Researcher: The site mixes charged and amide side chains with small greasy patches, across a helix and a neighbouring strand. How can a nanobody satisfy both chemistries on this ParE-like toxin domain protein from Actinomycetota?

Target: MEYQLKFHPAAAKDLFKLAKNSKALGQIIIDNHLPKIVGDPLNAGRRKKGDLSHIFGYNFNYQRVSYRILYQVENDTVRIIALGVHDVAYKKAKKRREQ

Starting nanobody: EVQLLESGGGLVQPGGSLRLSCAASGRTTSFSVMAWFRQAPGKERELVSEIWKGGDTNYADSVKGRFTISRDNSKNTLYLQMNSLKPEDTAVYYCNAKVLRNGRLSRYWGQGTLVTVSS

In silico complex, binder last:
């Protein structure tokens, strides 16, 4: 199954802000983490429960900080809805999932 | 049109070493990940090792400590140093590369190089 990656507009801004604060972080997200997600979205992240039961969470650590990428999978589309440090990304995804 | 061409396969005795190379040609790009896969007769193709653009590596448990993956980004070349070879390492080894473009993950495969480990 080949998937296509798309961004919620606010998630694109999330990535831009992270990359502006750290070029290396932005580069690792683009070069490593996003390809892992789009390559195998059902297994790269874990399906969330509760309020986010239709959302997958992908976690990674960078320089001792835990980051999350939250996304939805519909048909062949992987839609990135939030990126950031763990609890902040969760709150953003909850607000954006209907948008 | 990207082409991957493996080389360095051959016949080697148990305990021996080989170094595989994979050269990328054509409209080359900076791949997100490059990998070696292998397929023994009658078996499914399996991941041997992968190396991500940022330097992260992964190895199948059966080859850890014996195989070393590396890449030369300036030459778009992937290497696999195989030491302490065993008969169970006998397989066709394939080079694989992936890049994310226009929201899709493009995959490229080489033709394979045969490694035979036998006394």
């Amino acid at each position: 199954m080949e998937y296509q990656l798309k961004f919620h507009p606010a998630a694109a801004k999330d990535l831009f802000k992270l990359a502006k604060n750290s070029k290396a972080l932005g580069q690792i997200i683009i070069d490593n983490h996003l390809p892992k997600i789009v390559g195998d979205p059902l297994n790269a992240g874990r399906r969330k429960k509760g309020d986010l039961s239709h959302i997958f969470g992908y976690n990674f650590n960078y320089q001792r900080v835990s980051y999350r990428i939250l996304y939805q999978v519909e048909n062949d589309t992987v839609r990135i809805i939030a990126l950031g440090v763990h609890d902040v990304a969760y709150k953003k995804a909850k607000k954006r999932r209907e948008q | 049109e990207v082409q991957l061409l493996e080389s360095g396969g051959g016949l080697v005795q148990p305990g021996g070493s080989l170094r595989l190379s994979c050269a990328a040609s054509g409209r080359t790009t900076s791949f997100s990940v490059m990998a070696w896969f292998r397929q023994a007769p009658g078996k499914e193709r399996e991941l041997v090792s992968e190396i991500w653009k940022g330097g992260d590596t992964n190895y199948a448990d059966s080859v850890k400590g014996r195989f070393t993956i590396s890449r030369d980004n300036s030459k778009n070349t992937l290497y696999l140093q195989m030491n302490s070879l065993k008969p169970e390492d006998t397989a066709v080894y394939y080079c694989n590369a992936k890049v994310l473009r226009n929201g899709r993950l493009s995959r490229y495969w080489g033709q394979g190089t045969l490694v035979t480990v036998s006394s």

Modeller: The structures and outcomes here are all model predictions, untested by experiment. Numbering runs sequentially along each chain, without an antibody scheme. At the start, the binder's CDR1 and CDR2 loops face the target's helix around D31 to K36, while CDR3 reaches the strand at Q4 and L5.

Researcher: The first round is S32I+W52F. Binder S32 touches target P35, and binder W52 lies against target N32, P35 and K36. Could these swaps weaken the interaction?

Modeller: Unlikely; they are predicted to strengthen it, and become the baseline, our best design so far. Both positions keep their partners. Binder G54 and G55 gain backbone hydrogen bonds to target N32, and G54 another to D31, though binder L100 leaves target L34 and P35. Perhaps the smaller ring lets CDR2 settle closer while isoleucine suits the nonpolar proline, but neither swap is isolated.

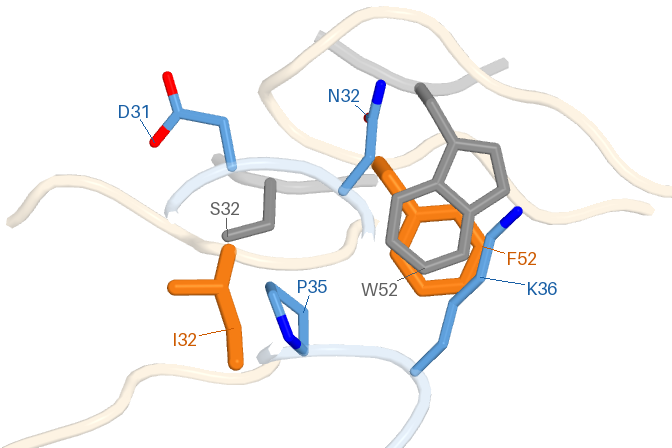
W52F and S32I near target D31, N32, P35 and K36, with old side chains gray, new ones orange and target residues blue. The close-ups each come from a single predicted structure, whose polar contacts are dashed; the text goes by what most predictions agree on, which may be fewer bonds.

Researcher: Next is V99L+R101V+L105M in CDR3. V99 and R101 have no stable target contact, and L105 shares a backbone hydrogen bond with target Y3. Is the effect positive, negative or null?

Modeller: Positive for predicted affinity, so all three carry forward. L99 and V101 still lack steady partners, and M105 only brushes target E2, Y3, P35, V38 and G39. These contacts don't explain the gain.

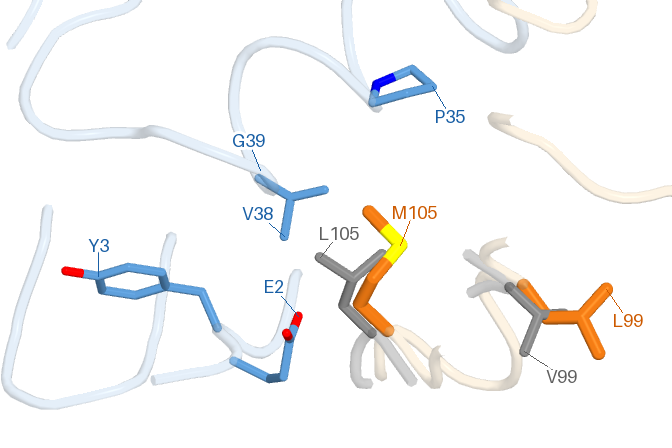
L105M and V99L, with target E2, Y3, P35, V38 and G39.

Researcher: Binder K53 rests on target D31, and binder G103 pairs backbones with target L5. Does K53L+G103R improve binding?

Modeller: No, predicted binding is far worse, and the baseline stays. The nanobody sits differently, with L53 on target F7 and R103 hydrogen-bonded to the backbone of target G39. Losing a positive charge near D31, or crowding the strand pairing, could be responsible.

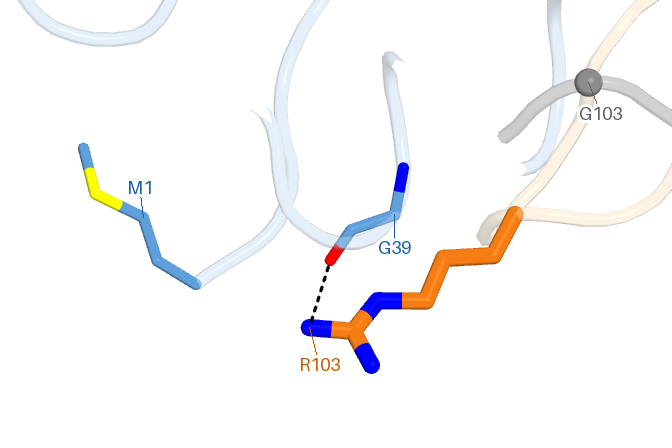
G103R, with target M1 and G39.

Researcher: Take F52W+G54S+G103M. F52 covers target N32, P35 and K36, while the glycines bond through their backbones, G54 to target D31 and N32, and G103 to L5. Does this variant bind more tightly?

Modeller: No; it is expected to be much weaker, with no reliable placement on the target. Glycine permits close approaches and backbone angles that other residues resist, so replacing two may disturb both loops. The returning tryptophan could also contribute.

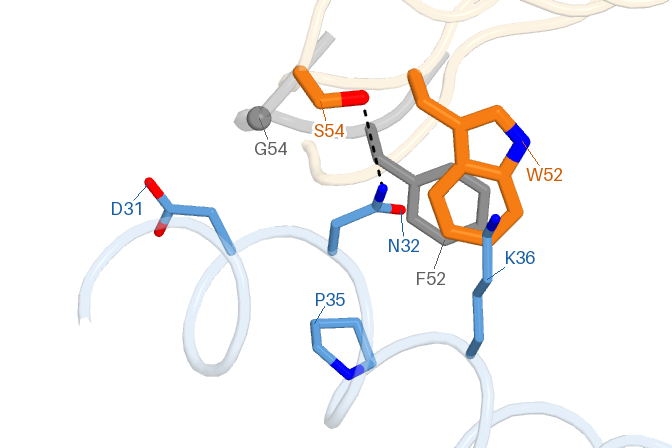
F52W and G54S, with target D31, N32, P35 and K36.

Researcher: Binder I32 touches target D31 and P35, and G54 has those helix hydrogen bonds. If the baseline acquires I32E+G54A, which way does binding move?

Modeller: Sharply downward in the prediction, and the binder's position becomes uncertain. Glutamate would bring negative charge beside target D31, and alanine's methyl may crowd the turn.

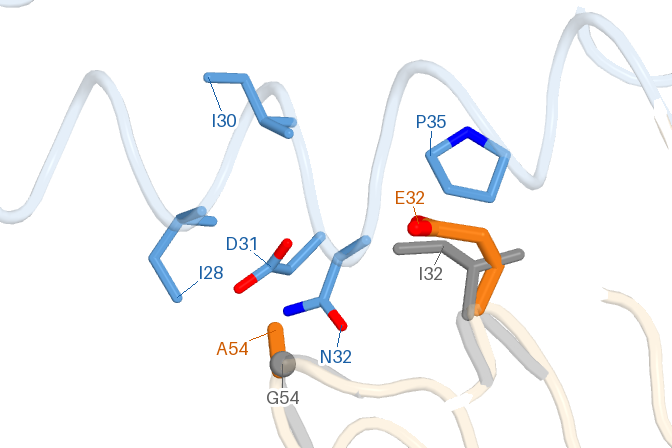
I32E and G54A, with target I28, I30, D31, N32 and P35.

Researcher: I32S+G54F+D56M changes those positions and also binder D56, which hydrogen-bonds to target N32 and forms a salt bridge with K36. Could this weaken the interaction?

Modeller: Yes, the model has it much weaker. S32 touches only P35. F54 reaches target I28 and keeps the N32 bond, but loses the one to D31. M56 lies against N32, H33 and K36 without aspartate's polar bonds, and G55 loses its N32 bond too. Added nonpolar contact, including binder L100 and M105 on P35, apparently cannot repay those losses.

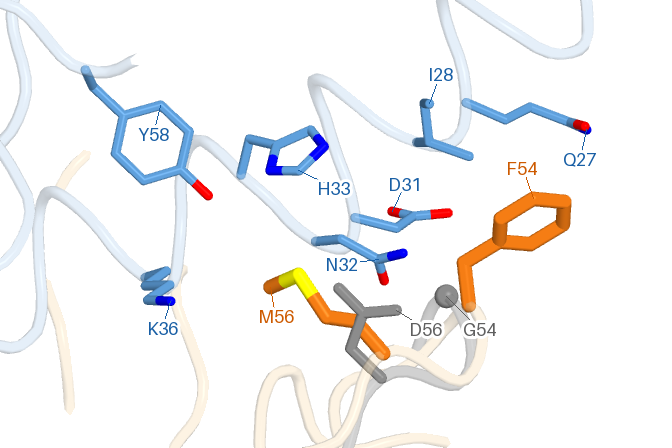
D56M and G54F, with target I28, D31, N32, H33 and K36.

Researcher: In F52R+D56G, both old residues contact target N32 and K36, and F52 also covers P35. Positive, negative or null?

Modeller: Strongly negative, as computed, with no trustworthy binding arrangement. Adding a positive charge and removing a negative one beside target K36 probably makes that lysine an unwelcome neighbour.

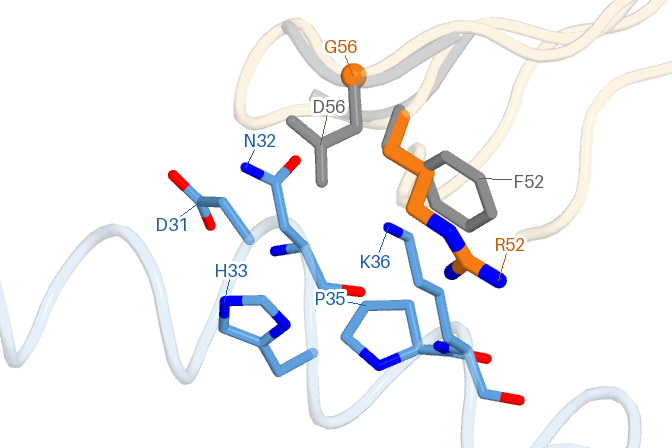
D56G and F52R, with target D31, N32, H33, P35 and K36.

Researcher: Binder I32 sits on target D31 and P35, N102 grazes target Q4, and R107 forms a salt bridge with target E2. Does I32L+N102V+R107V bind better?

Modeller: No, modelled binding is far worse. L32 retains only P35, V102 has no lasting contact, and V107 touches E2 without balancing its charge. The lost salt bridge is a plausible cause, though leucine's different branching may also matter.

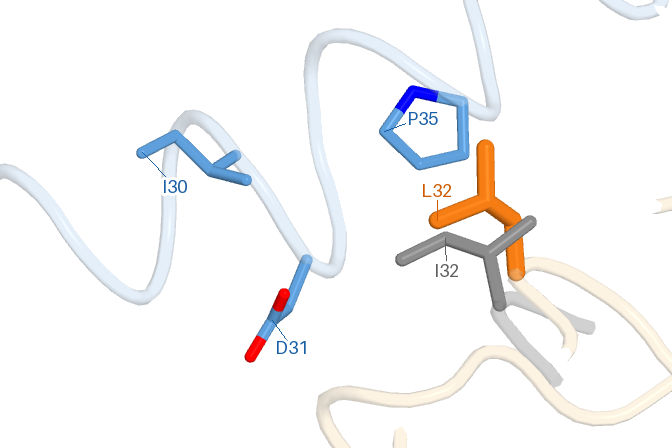
I32L, with target I30, D31 and P35.

Researcher: F52W+D56V replaces the ring over target P35 and the aspartate bonded to target N32 and K36. Is it tighter than the baseline?

Modeller: No; it should be much weaker, and the model cannot place it confidently. Valine can make neither of aspartate's side-chain bonds. Tryptophan does have a pose in the starting design, so I suspect valine more.

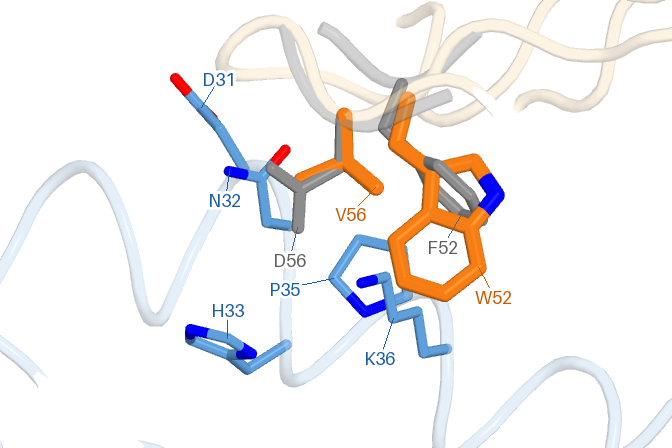
F52W and D56V, with target D31, N32, H33, P35 and K36.

Researcher: Suppose the baseline takes F52S+G54A+G55M. All three old residues contact target N32, F52 by its ring and the glycines by backbone bonds. Where does binding go?

Modeller: A long way down, the prediction says, with no settled pose. Serine would leave much of P35 uncovered, and two added side chains may distort the turn.

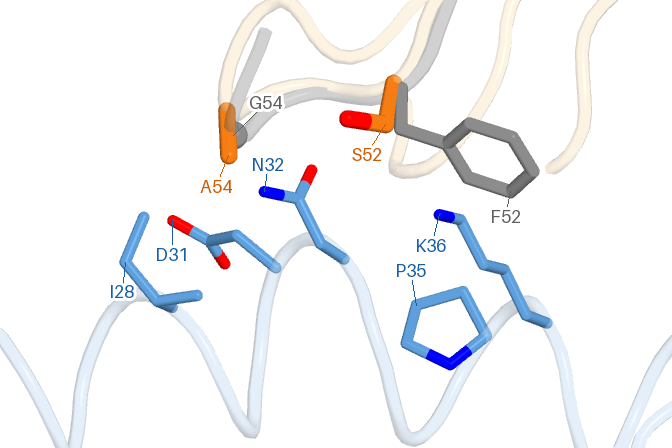
F52S and G54A, with target I28, D31, N32, P35 and K36.

Researcher: Binder D56 pairs with target K36 and N32, R107 pairs with target E2, and L100 just skims target L5. Could D56I+L100I+R107Y weaken the interaction?

Modeller: Yes, a large loss is predicted, and no dependable complex emerges. Removing salt bridges from both the helix patch and the chain's beginning seems the likeliest reason.

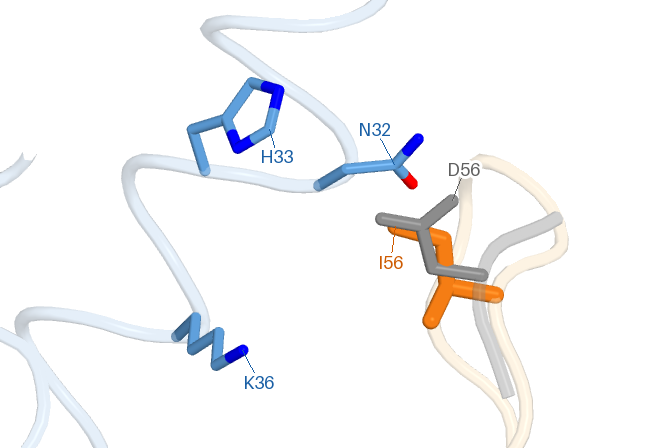
D56I, with target N32, H33 and K36.

Researcher: F52L+G103S alters the ring against target N32, P35 and K36, and the glycine paired with target L5. Is the effect positive, negative or null?

Modeller: Very negative for expected affinity, and the docking is uncertain. Leucine is greasy but lacks a flat face for the proline, while even serine may strain the CDR3 turn. Their shares can't be separated.

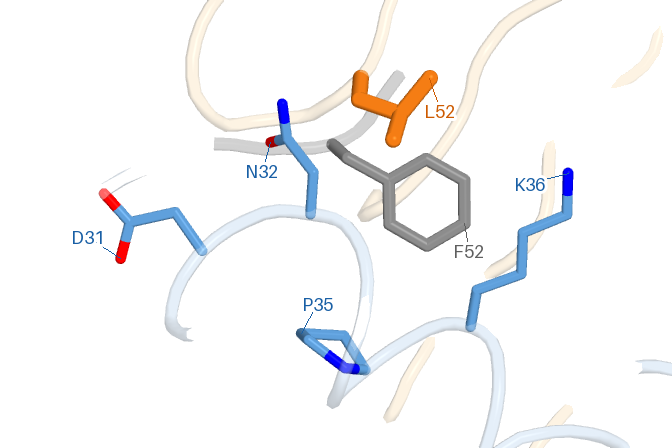
F52L, with target D31, N32, P35 and K36.

Researcher: D56E+R104K keeps both charges. Binder D56 bonds to target N32 and K36, and R104 hydrogen-bonds to target Q4. Does binding improve?

Modeller: No, it falls steeply in the model, leaving no convincing pose. Charge alone seems insufficient: glutamate reaches one carbon farther, and lysine lacks arginine's flat array of hydrogen-bond donors.

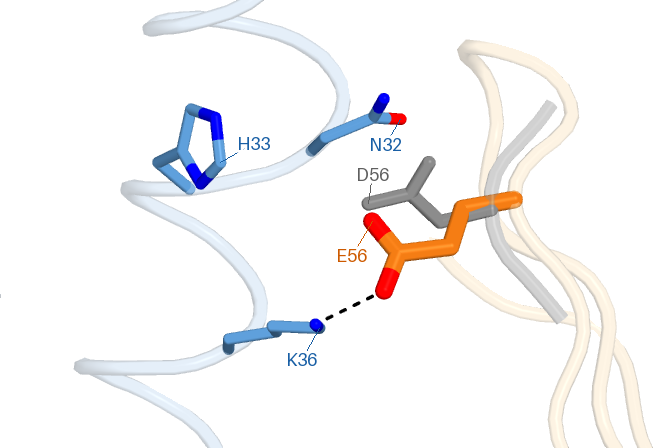
D56E, with target N32, H33 and K36.

Researcher: Binder F52 rests on target N32, P35 and K36, while S106 has no regular partner. Does F52Y+S106T bind more tightly?

Modeller: Yes, tighter binding is predicted, and this becomes the baseline. Y52 keeps the same partners, and T106 still has none. Binder N102 gains a backbone hydrogen bond to target Q4, and M105 settles on P35. Tyrosine preserves the ring and threonine may steady CDR3, but neither can take sole credit.

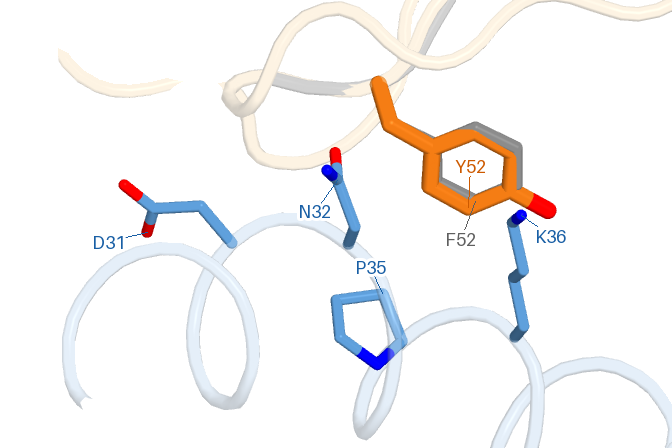
F52Y, with target D31, N32, P35 and K36.

Researcher: Now Y52 covers that patch, with G54 bonded to target D31 and N32, and G55 to N32. Which way would Y52Q+G54N+G55Y move binding?

Modeller: Far downward, by prediction, with no credible placement. The ring and both glycines go together, probably costing both packing and the turn's shape.

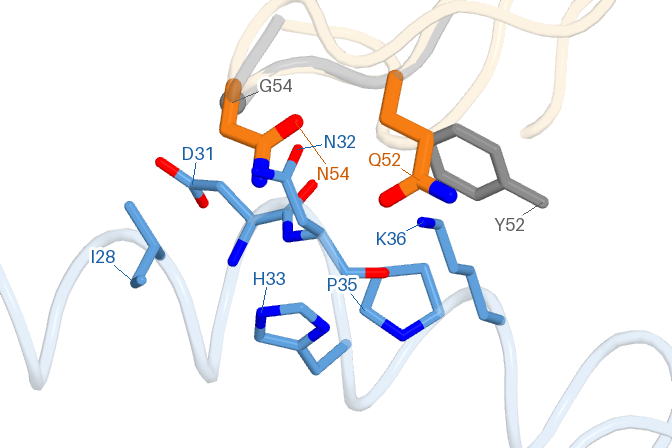
Y52Q and G54N, with target I28, D31, N32, H33, P35 and K36.

Researcher: Consider Y52F+D56E. Y52 packs against target N32, P35 and K36, and D56 bonds to N32 and K36. Could this weaken the interaction?

Modeller: Yes, computed binding drops heavily, and the pose is unresolved. Phenylalanine serves in earlier baselines, whereas both variants carrying D56E fare badly, which points toward glutamate's extra length.

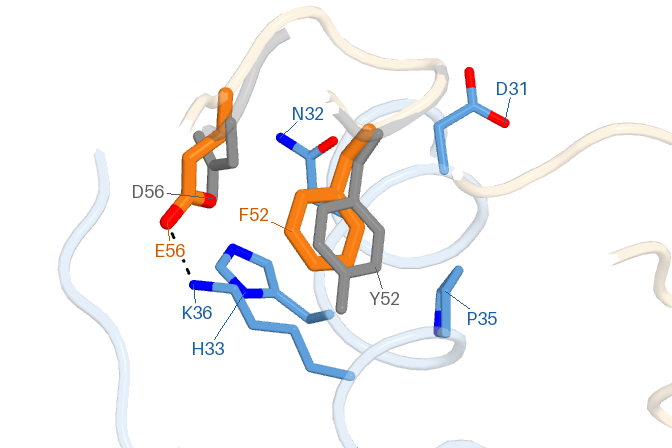
Y52F and D56E, with target D31, N32, H33, P35 and K36.

Researcher: Which design comes out best overall?

Modeller: The one carrying S32I+W52Y+V99L+R101V+L105M+S106T. It is predicted to bind far better than the start, with a confidently modelled interface.

Final nanobody: EVQLLESGGGLVQPGGSLRLSCAASGRTTSFIVMAWFRQAPGKERELVSEIYKGGDTNYADSVKGRFTISRDNSKNTLYLQMNSLKPEDTAVYYCNAKLLVNGRMTRYWGQGTLVTVSS

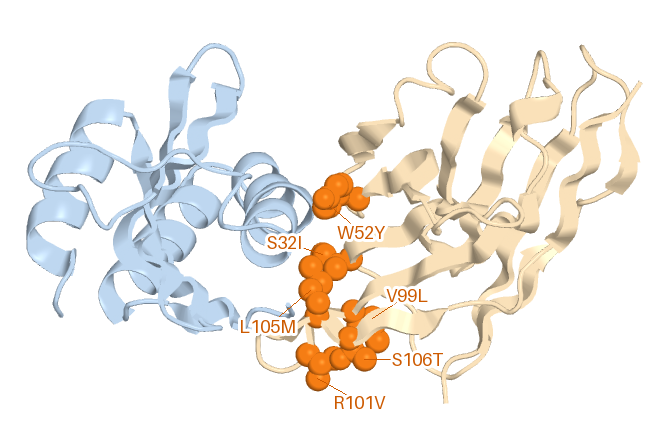
The whole final complex, target pale blue and binder pale orange, with side chains that differ from the start as orange spheres.

Researcher: What does this target want from a binder?

Modeller: On the helix, the predictions favor tyrosine or phenylalanine at binder position 52, with I32 and M105 adding nonpolar contact around target P35. They favor K53 beside target D31, glycines at 54 and 55 for backbone bonds, and a short acid, D56, serving both target N32 and K36.

Along the strand and nearby loops, they favor binder N102 bonding to target Q4, G103 pairing with L5, R104 reaching Q4 and D76, and R107 pairing with E2.

They disfavor side chains on those three glycines, nonaromatic residues at 52, replacing D56 even with glutamate, and trading salt bridges for nonpolar contact. Since every round combines swaps, each single-position preference remains an inference.